Tuning a nanobody against an anti-sigma factor antagonist

The target is an anti-sigma factor antagonist from Pseudonocardiaceae: MELVITADRSDDAVIVRAKGEVDLGTVAQLTSALDAACDEASPPLAVVADLGGVTFLASSGLSALVRAHERCEDAGTPLRVIVGNRAVLRGFEVTGLDKLLDIREGE

The starting binder is a nanobody, numbered sequentially along its chain: EVQLVESGGGLVQPGGSLRLSCAASGFAIQFFKISWVRQAPGKGLEWIGRIETDGSVNYNPSLKSLVTISRDNSKNTLYLQMNSLRAEDTATYYCATEVYNRRTGRKEYWGQGTTVTVSS

Structure prediction before any mutation:
């Protein structure tokens, strides 16, 4: 399954948008984009990981988000994660990552 | 609910070895930094070490030769192996994790502790 990553920039954030499935075969694209976003952003800019188009998020994808979180914490940069469906949200909840990550539901 | 439960403590003779376990529930330990900490009777907390999310371990330099921290992600359990135990290793041993979320703030989760007594 294909993963499409796009980057965007607003006045307040560097945005990484993902669409498709995140697994061992596709996660490198997400990791690279999040790394680039963390490098570009500095306070007061935030990094937004917009997973609204993600239909499946494997543990490798969860690891990529934890990595981004750690990089953002080291830089003093806010990280926000947007989820677009209940199954992806549930993956964060069962692993406890909803307690670590700033997760928002998209509208 | 997040819960950490230590076990494996008890009475051991000097020179002996002991492995403590920290069973976690409500979260998957592979995604969190988790520490072992101990408190000897009447003393303050002493940090032993922390396992990082990538599996590497940072140890208190004064204890590094005596302890090994490991985890088994399939059992959601963290371990502390202690060797060549001495009377000064008598303490209550805790596992703990700290999370920071800008929306909800800093939160610490601690187990209840398991007691190790090193005595002849």
């Amino acid at each position: 399954m294909e993963l499409v990553i796009t980057a965007d920039r607003s006045d307040d954030a560097v945005i990484v948008r993902a669409k498709g499935e995140v697994d061992l075969g596709t996660v490198a694209q997400l990791t690279s984009a999040l790394d680039a976003a963390c490098d570009e952003a500095s306070p007061p800019l935030a990094v937004v990981a917009d997973l609204g188009g993600v239909t499946f998020l494997a543990s490798s994808g969860l690891s990529a988000l934890v990595r981004a979180h750690e990089r953002c914490e080291d830089a003093g940069t806010p990280l926000r994660v947007i989820v677009g469906n209940r199954a992806v949200l549930r993956g964060f909840e069962v692993t406890g990552l909803d307690k670590l990550l700033d997760i928002r539901e998209g509208e | 609910e997040v819960q950490l439960v230590e076990s494996g403590g008890g009475l051991v003779q000097p020179g002996g070895s002991l492995r403590l376990s920290c069973a976690a529930s409500g979260f998957a330990i592979q995604f969190f930094k988790i520490s072992w900490v101990r408190q000897a009777p009447g003393k303050g907390l002493e940090w032993i070490g922390r396992i990082e999310t990538d599996g590497s371990v940072n140890y208190n330099p004064s204890l590094k030769s005596l302890v090994t921290i490991s985890r088994d992600n399939s059992k959601n359990t963290l371990y502390l192996q202690m060797n060549s135990l001495r009377a000064e290793d008598t303490a209550t041993y805790y596992c703990a994790t700290e999370v920071y979320n800008r929306r909800t703030g800093r939160k610490e989760y601690w187990g209840q502790g398991t007691t190790v007594t090193v005595s002849s």

All structures and effects on binding described here are computed predictions, not laboratory measurements.

Round 1 mutates the binder with A28F in CDR1 and R102N in CDR3, and the predicted effect is positive. F28 keeps the backbone hydrogen bond and packing that alanine makes with target T95, and also reaches target V94. N102 stays against target P78 but gives up arginine's hydrogen bond to the backbone of target G76. Neither mutation can be credited alone. Both enter the template, the best design so far, on which the next round builds.

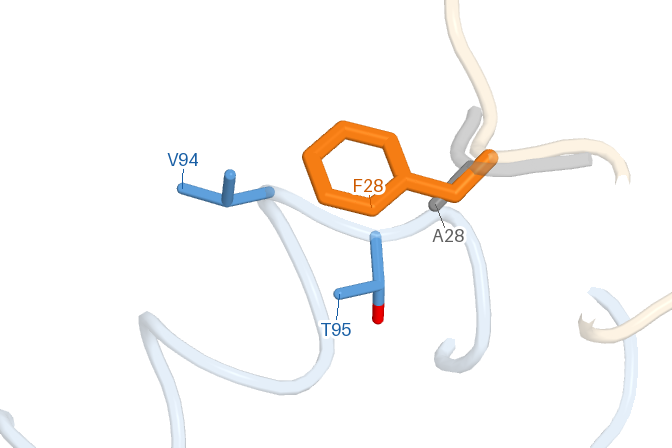
A28F beside target V94 and T95, with the old side chain in gray, the new one in orange and target residues in blue. Here and below, any dashes link polar atoms that lie close in one sampled model; the text counts only contacts that most of the models share.

Round 2 tries F28Y, and the calculation is essentially indifferent. Tyrosine makes the same contacts with target V94 and T95, so its hydroxyl appears to add nothing. The template keeps F28.

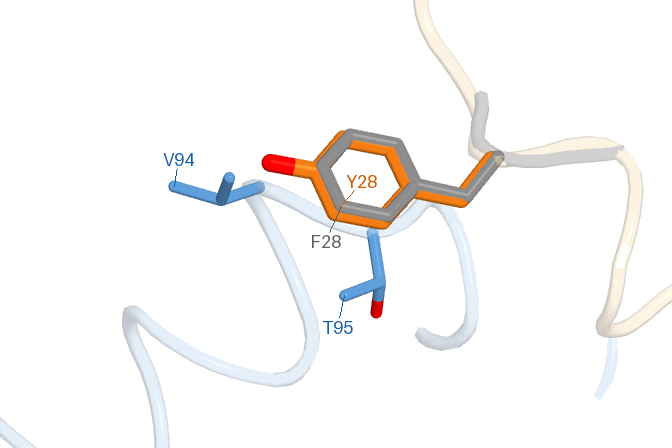
F28Y beside target V94 and T95.

Round 3 introduces R103I in CDR3, which is strongly disfavored by the calculation. Isoleucine still touches target D102 but cannot form arginine's salt bridge with it. That pairing seems to outweigh any repulsion between the arginine and nearby target R104, and the binder retains R103.

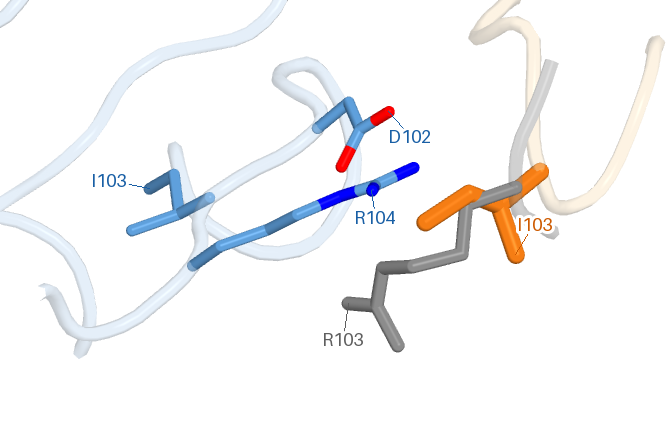
R103I with target D102, I103 and R104.

In round 4, the CDR1 mutation F31I is far inferior by the score. The F31 ring lies against target L62, V66, T95 and L97, a largely hydrophobic patch on the helices. With isoleucine, the binder cannot be placed reliably. A smaller, branched side chain probably fails to cover the patch as the ring does, so F31 stays.

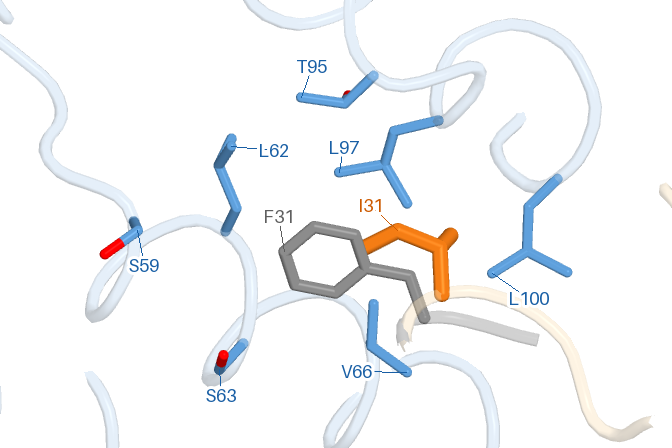
F31I among target residues including L62, V66, T95 and L97.

Round 5 tests N101Y in CDR3, with a strongly negative predicted effect. The asparagine hydrogen-bonds to the backbone of target L100 and rests against target D102, while the variant yields no dependable binding geometry. A bulky ring may not fit where a short amide approaches the target's main chain. The template is unchanged.

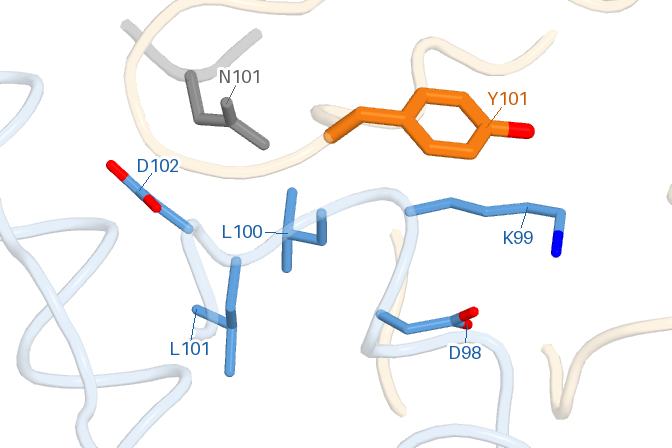
N101Y laid onto the earlier design's pose, with target D98 through D102.

Round 6 places T53K in CDR2 and is far inferior to the template by the score. Lysine preserves threonine's packing against target V66 and E70, and replaces its hydrogen bond to E70 with a salt bridge. Elsewhere, however, binder F31 loses target L62, binder K33 loses target E70, and binder R103 loses its salt bridge to target D102. The long side chain may gain its charge pair by unsettling the wider interface. T53 is retained.

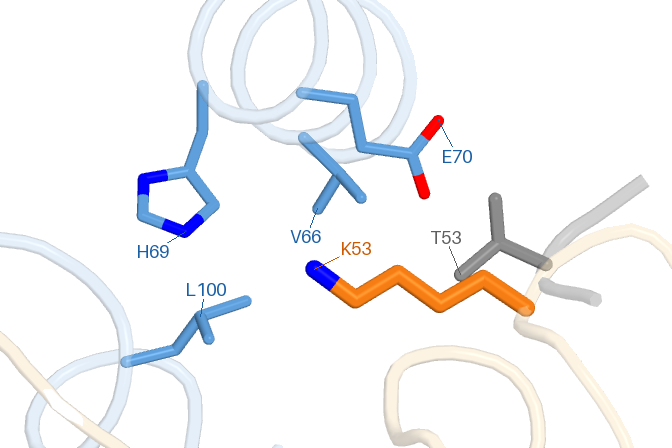
T53K with target V66, H69, E70 and L100.

Round 7 makes Y100H in CDR3, and the calculation favors it. The backbone hydrogen bond to target H69 persists, while histidine adds packing and a hydrogen bond with target E73. The smaller ring plausibly puts a donor within reach of that carboxylate. Next door, binder N101 shifts its hydrogen bond from the backbone of target L100 to that of target K99. H100 joins the template.

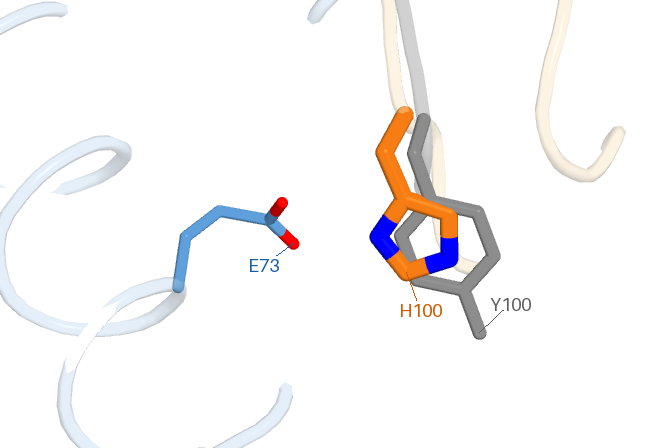
Y100H beside target E73.

Round 8 follows with H100V, whose predicted effect is negative. Valine retains the bond to target H69, which needs only the binder's backbone, but loses its hold on target E73. This supports the idea that histidine's polar side chain is useful here, and H100 remains.

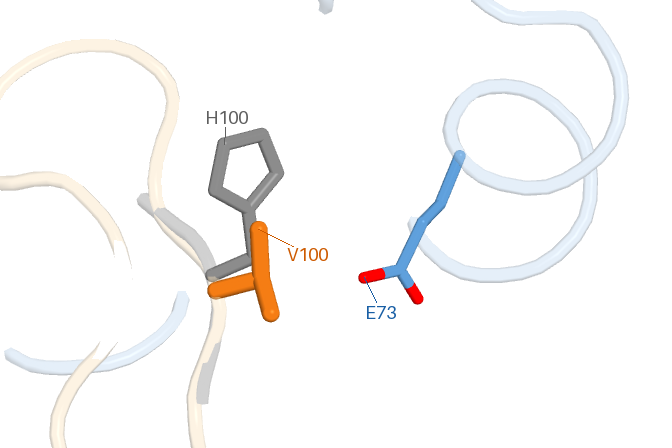
H100V beside target E73.

With N101A, round 9 is heavily disfavored by the calculation. In the current template, N101 hydrogen-bonds to the backbone of target K99 and L101 and sits against target L100. Alanine has no amide to make those bonds and only grazes target K99 and L100. Being small is apparently not enough, and the mutation is dropped.

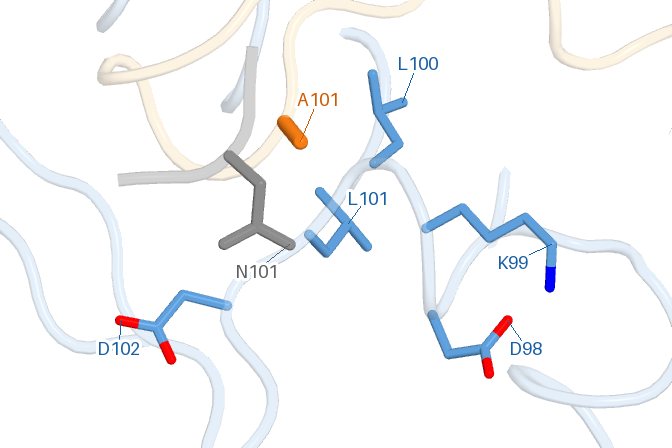
N101A with target D98 through D102.

Round 10 combines N101P and R103F, and the pair is far inferior by the score. The modelled complex becomes too uncertain to read. Proline removes the amide that binds the target's backbone and may distort the loop, while phenylalanine removes the charge that pairs with target D102. Their shares of the loss cannot be separated, and neither is kept.

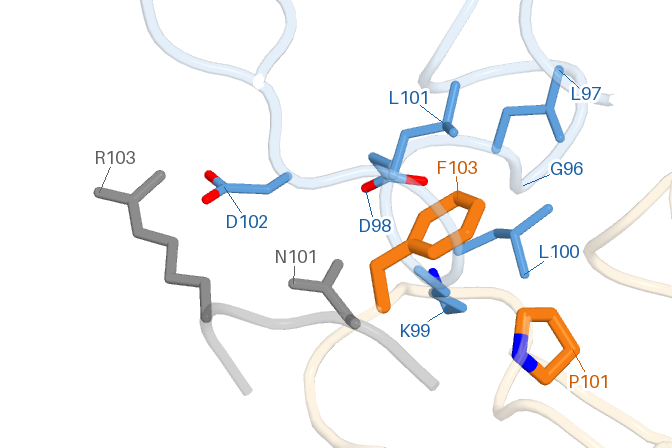
N101P and R103F laid onto the earlier design's pose, with target G96 through D102.

Round 11 revisits N101Y, now alongside H100, and the predicted effect is again strongly negative. The amide that bonds to target K99 and L101 is gone, and no trustworthy placement emerges. Changing the neighbor does not rescue tyrosine, so N101 stays.

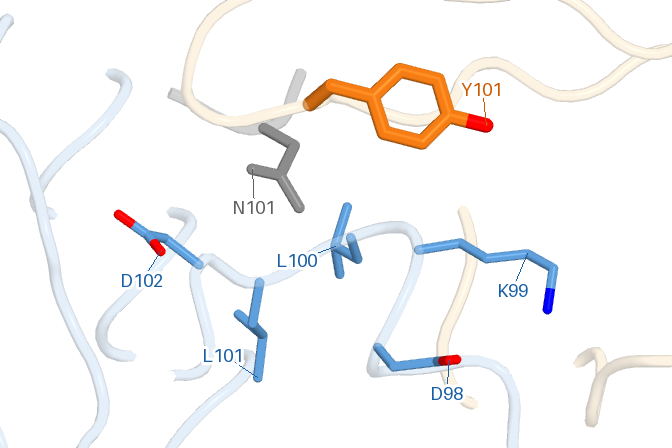
N101Y with target D98 through D102.

Round 12 brings F32R to CDR1, and the calculation strongly disfavors it. F32 nestles against target G96, L97 and L100, whereas the arginine variant has no well-defined position on the target. Burying a charge on this nonpolar surface is probably costly. The template keeps its phenylalanine.

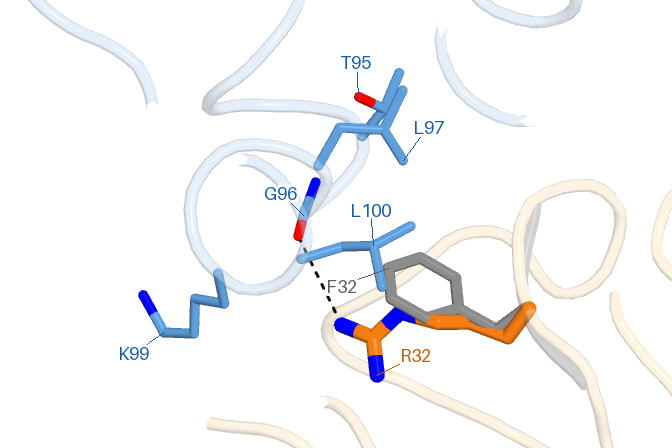
F32R among target residues including G96, L97 and L100.

Round 13 pairs F27W in CDR1 with R103L, and the result is inferior by the score. Tryptophan, like phenylalanine, only skims the target around T95 and G96. Leucine touches target D102 but forfeits the salt bridge and a hydrogen bond to the backbone of target I103. Those losses are a plausible cause, although the pairing leaves tryptophan's role unknown. Both mutations are discarded.

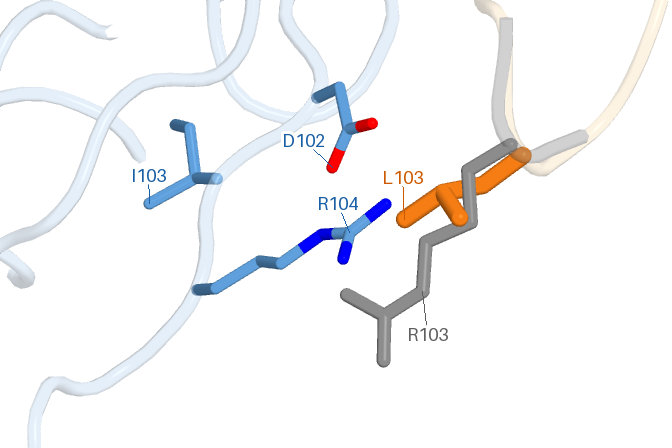
R103L with target D102, I103 and R104.

In round 14, F27L is superior by the score. Both side chains merely brush target T95 and G96, so their contacts do not explain the gain. Leucine may instead suit the internal packing of CDR1. L27 enters the template.

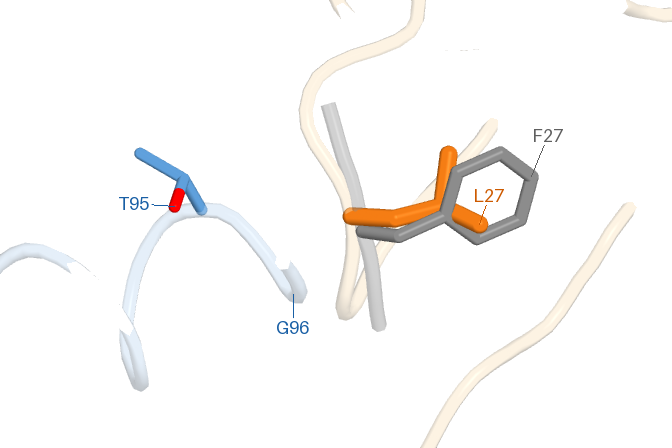
F27L near target T95 and G96.

Round 15 tries L27E, with a large negative predicted effect. Contact with target T95 and G96 remains marginal, but binder N101 loses a hydrogen bond to the backbone of target D98, and binder R103 loses packing against target D102. A charge here may disturb the loop and alter how the binder sits. L27 is kept.

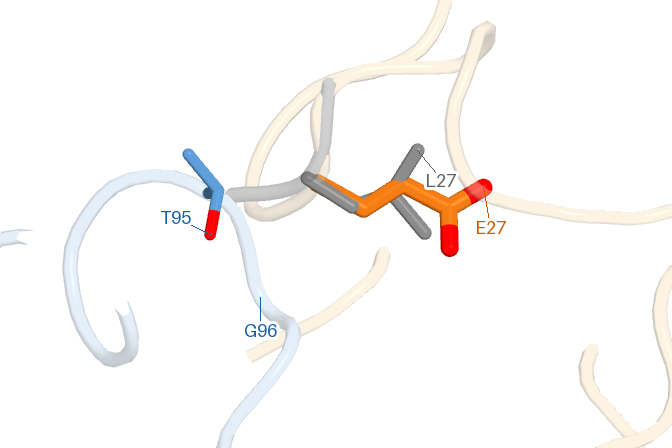
L27E near target T95 and G96.

Round 16 substitutes L27T, which the calculation strongly disfavors. Threonine gains a hydrogen bond to the backbone of target T95, yet binder N101 again loses its bond to target D98. The new bond apparently cannot replace what a larger hydrophobic side chain does for the loop, and the template stands.

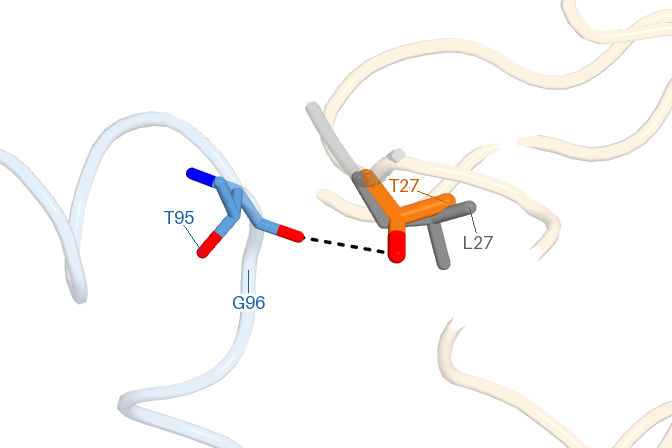
L27T near target T95 and G96.

For R103Q in round 17, the predicted effect is negative. Glutamine touches and hydrogen-bonds to target D102, but lacks the salt bridge and the bond to the backbone of target I103. Binder H100 and N102 also lose contacts with target H69 and P78, respectively. A neutral polar group seems only a partial substitute for arginine, so R103 remains.

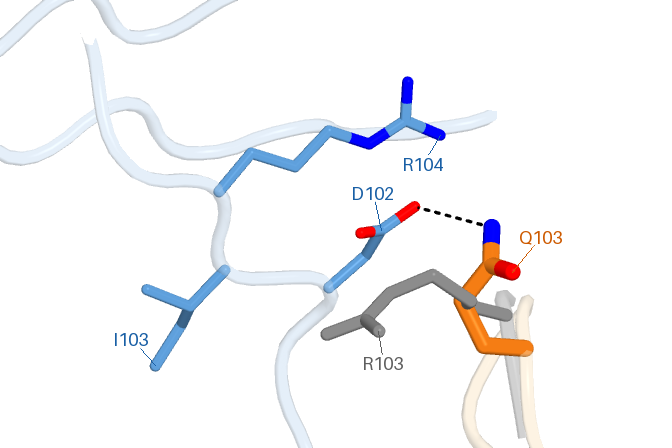
R103Q with target D102, I103 and R104.

The best design overall carries F27L, A28F, Y100H and R102N. It is far superior to the start by the score, and its interface is predicted with confidence.

Its sequence is: EVQLVESGGGLVQPGGSLRLSCAASGLFIQFFKISWVRQAPGKGLEWIGRIETDGSVNYNPSLKSLVTISRDNSKNTLYLQMNSLRAEDTATYYCATEVHNNRTGRKEYWGQGTTVTVSS

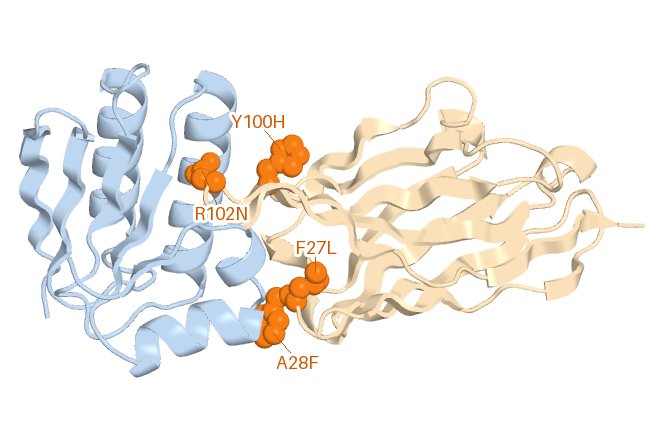
The whole final complex, with the target in pale blue, the binder in pale orange and the side chains that differ from the start as orange spheres.

The predictions favor a binder that covers the target's hydrophobic surface with aromatic CDR1 residues. Binder F31 spans target L62, V66, T95 and L97, while binder F32 covers target G96 and L97. At binder position 28, against target T95, phenylalanine and tyrosine serve about equally. Binder position 27 does best with leucine among the residues tried, despite having little contact with the target.

In CDR3, the calculation favors specific polar partners: histidine at 100 beside target E73, asparagine at 101 for the backbone of target D98, K99 and L101, and arginine at 103 for target D102. Binder N102 meets target P78 and L79, though its separate value is untested. In CDR2, threonine at 53 suits target V66 and E70.

The predictions advise against trading the binder's ring at 31 for a smaller branched side chain, putting charge at 32, making 27 polar or acidic, enlarging or trimming N101, and removing the charge at 103. They also show, with T53K and L27T, that a new salt bridge or hydrogen bond can accompany much weaker predicted binding, so each new contact must be weighed against what the rest of the interface loses.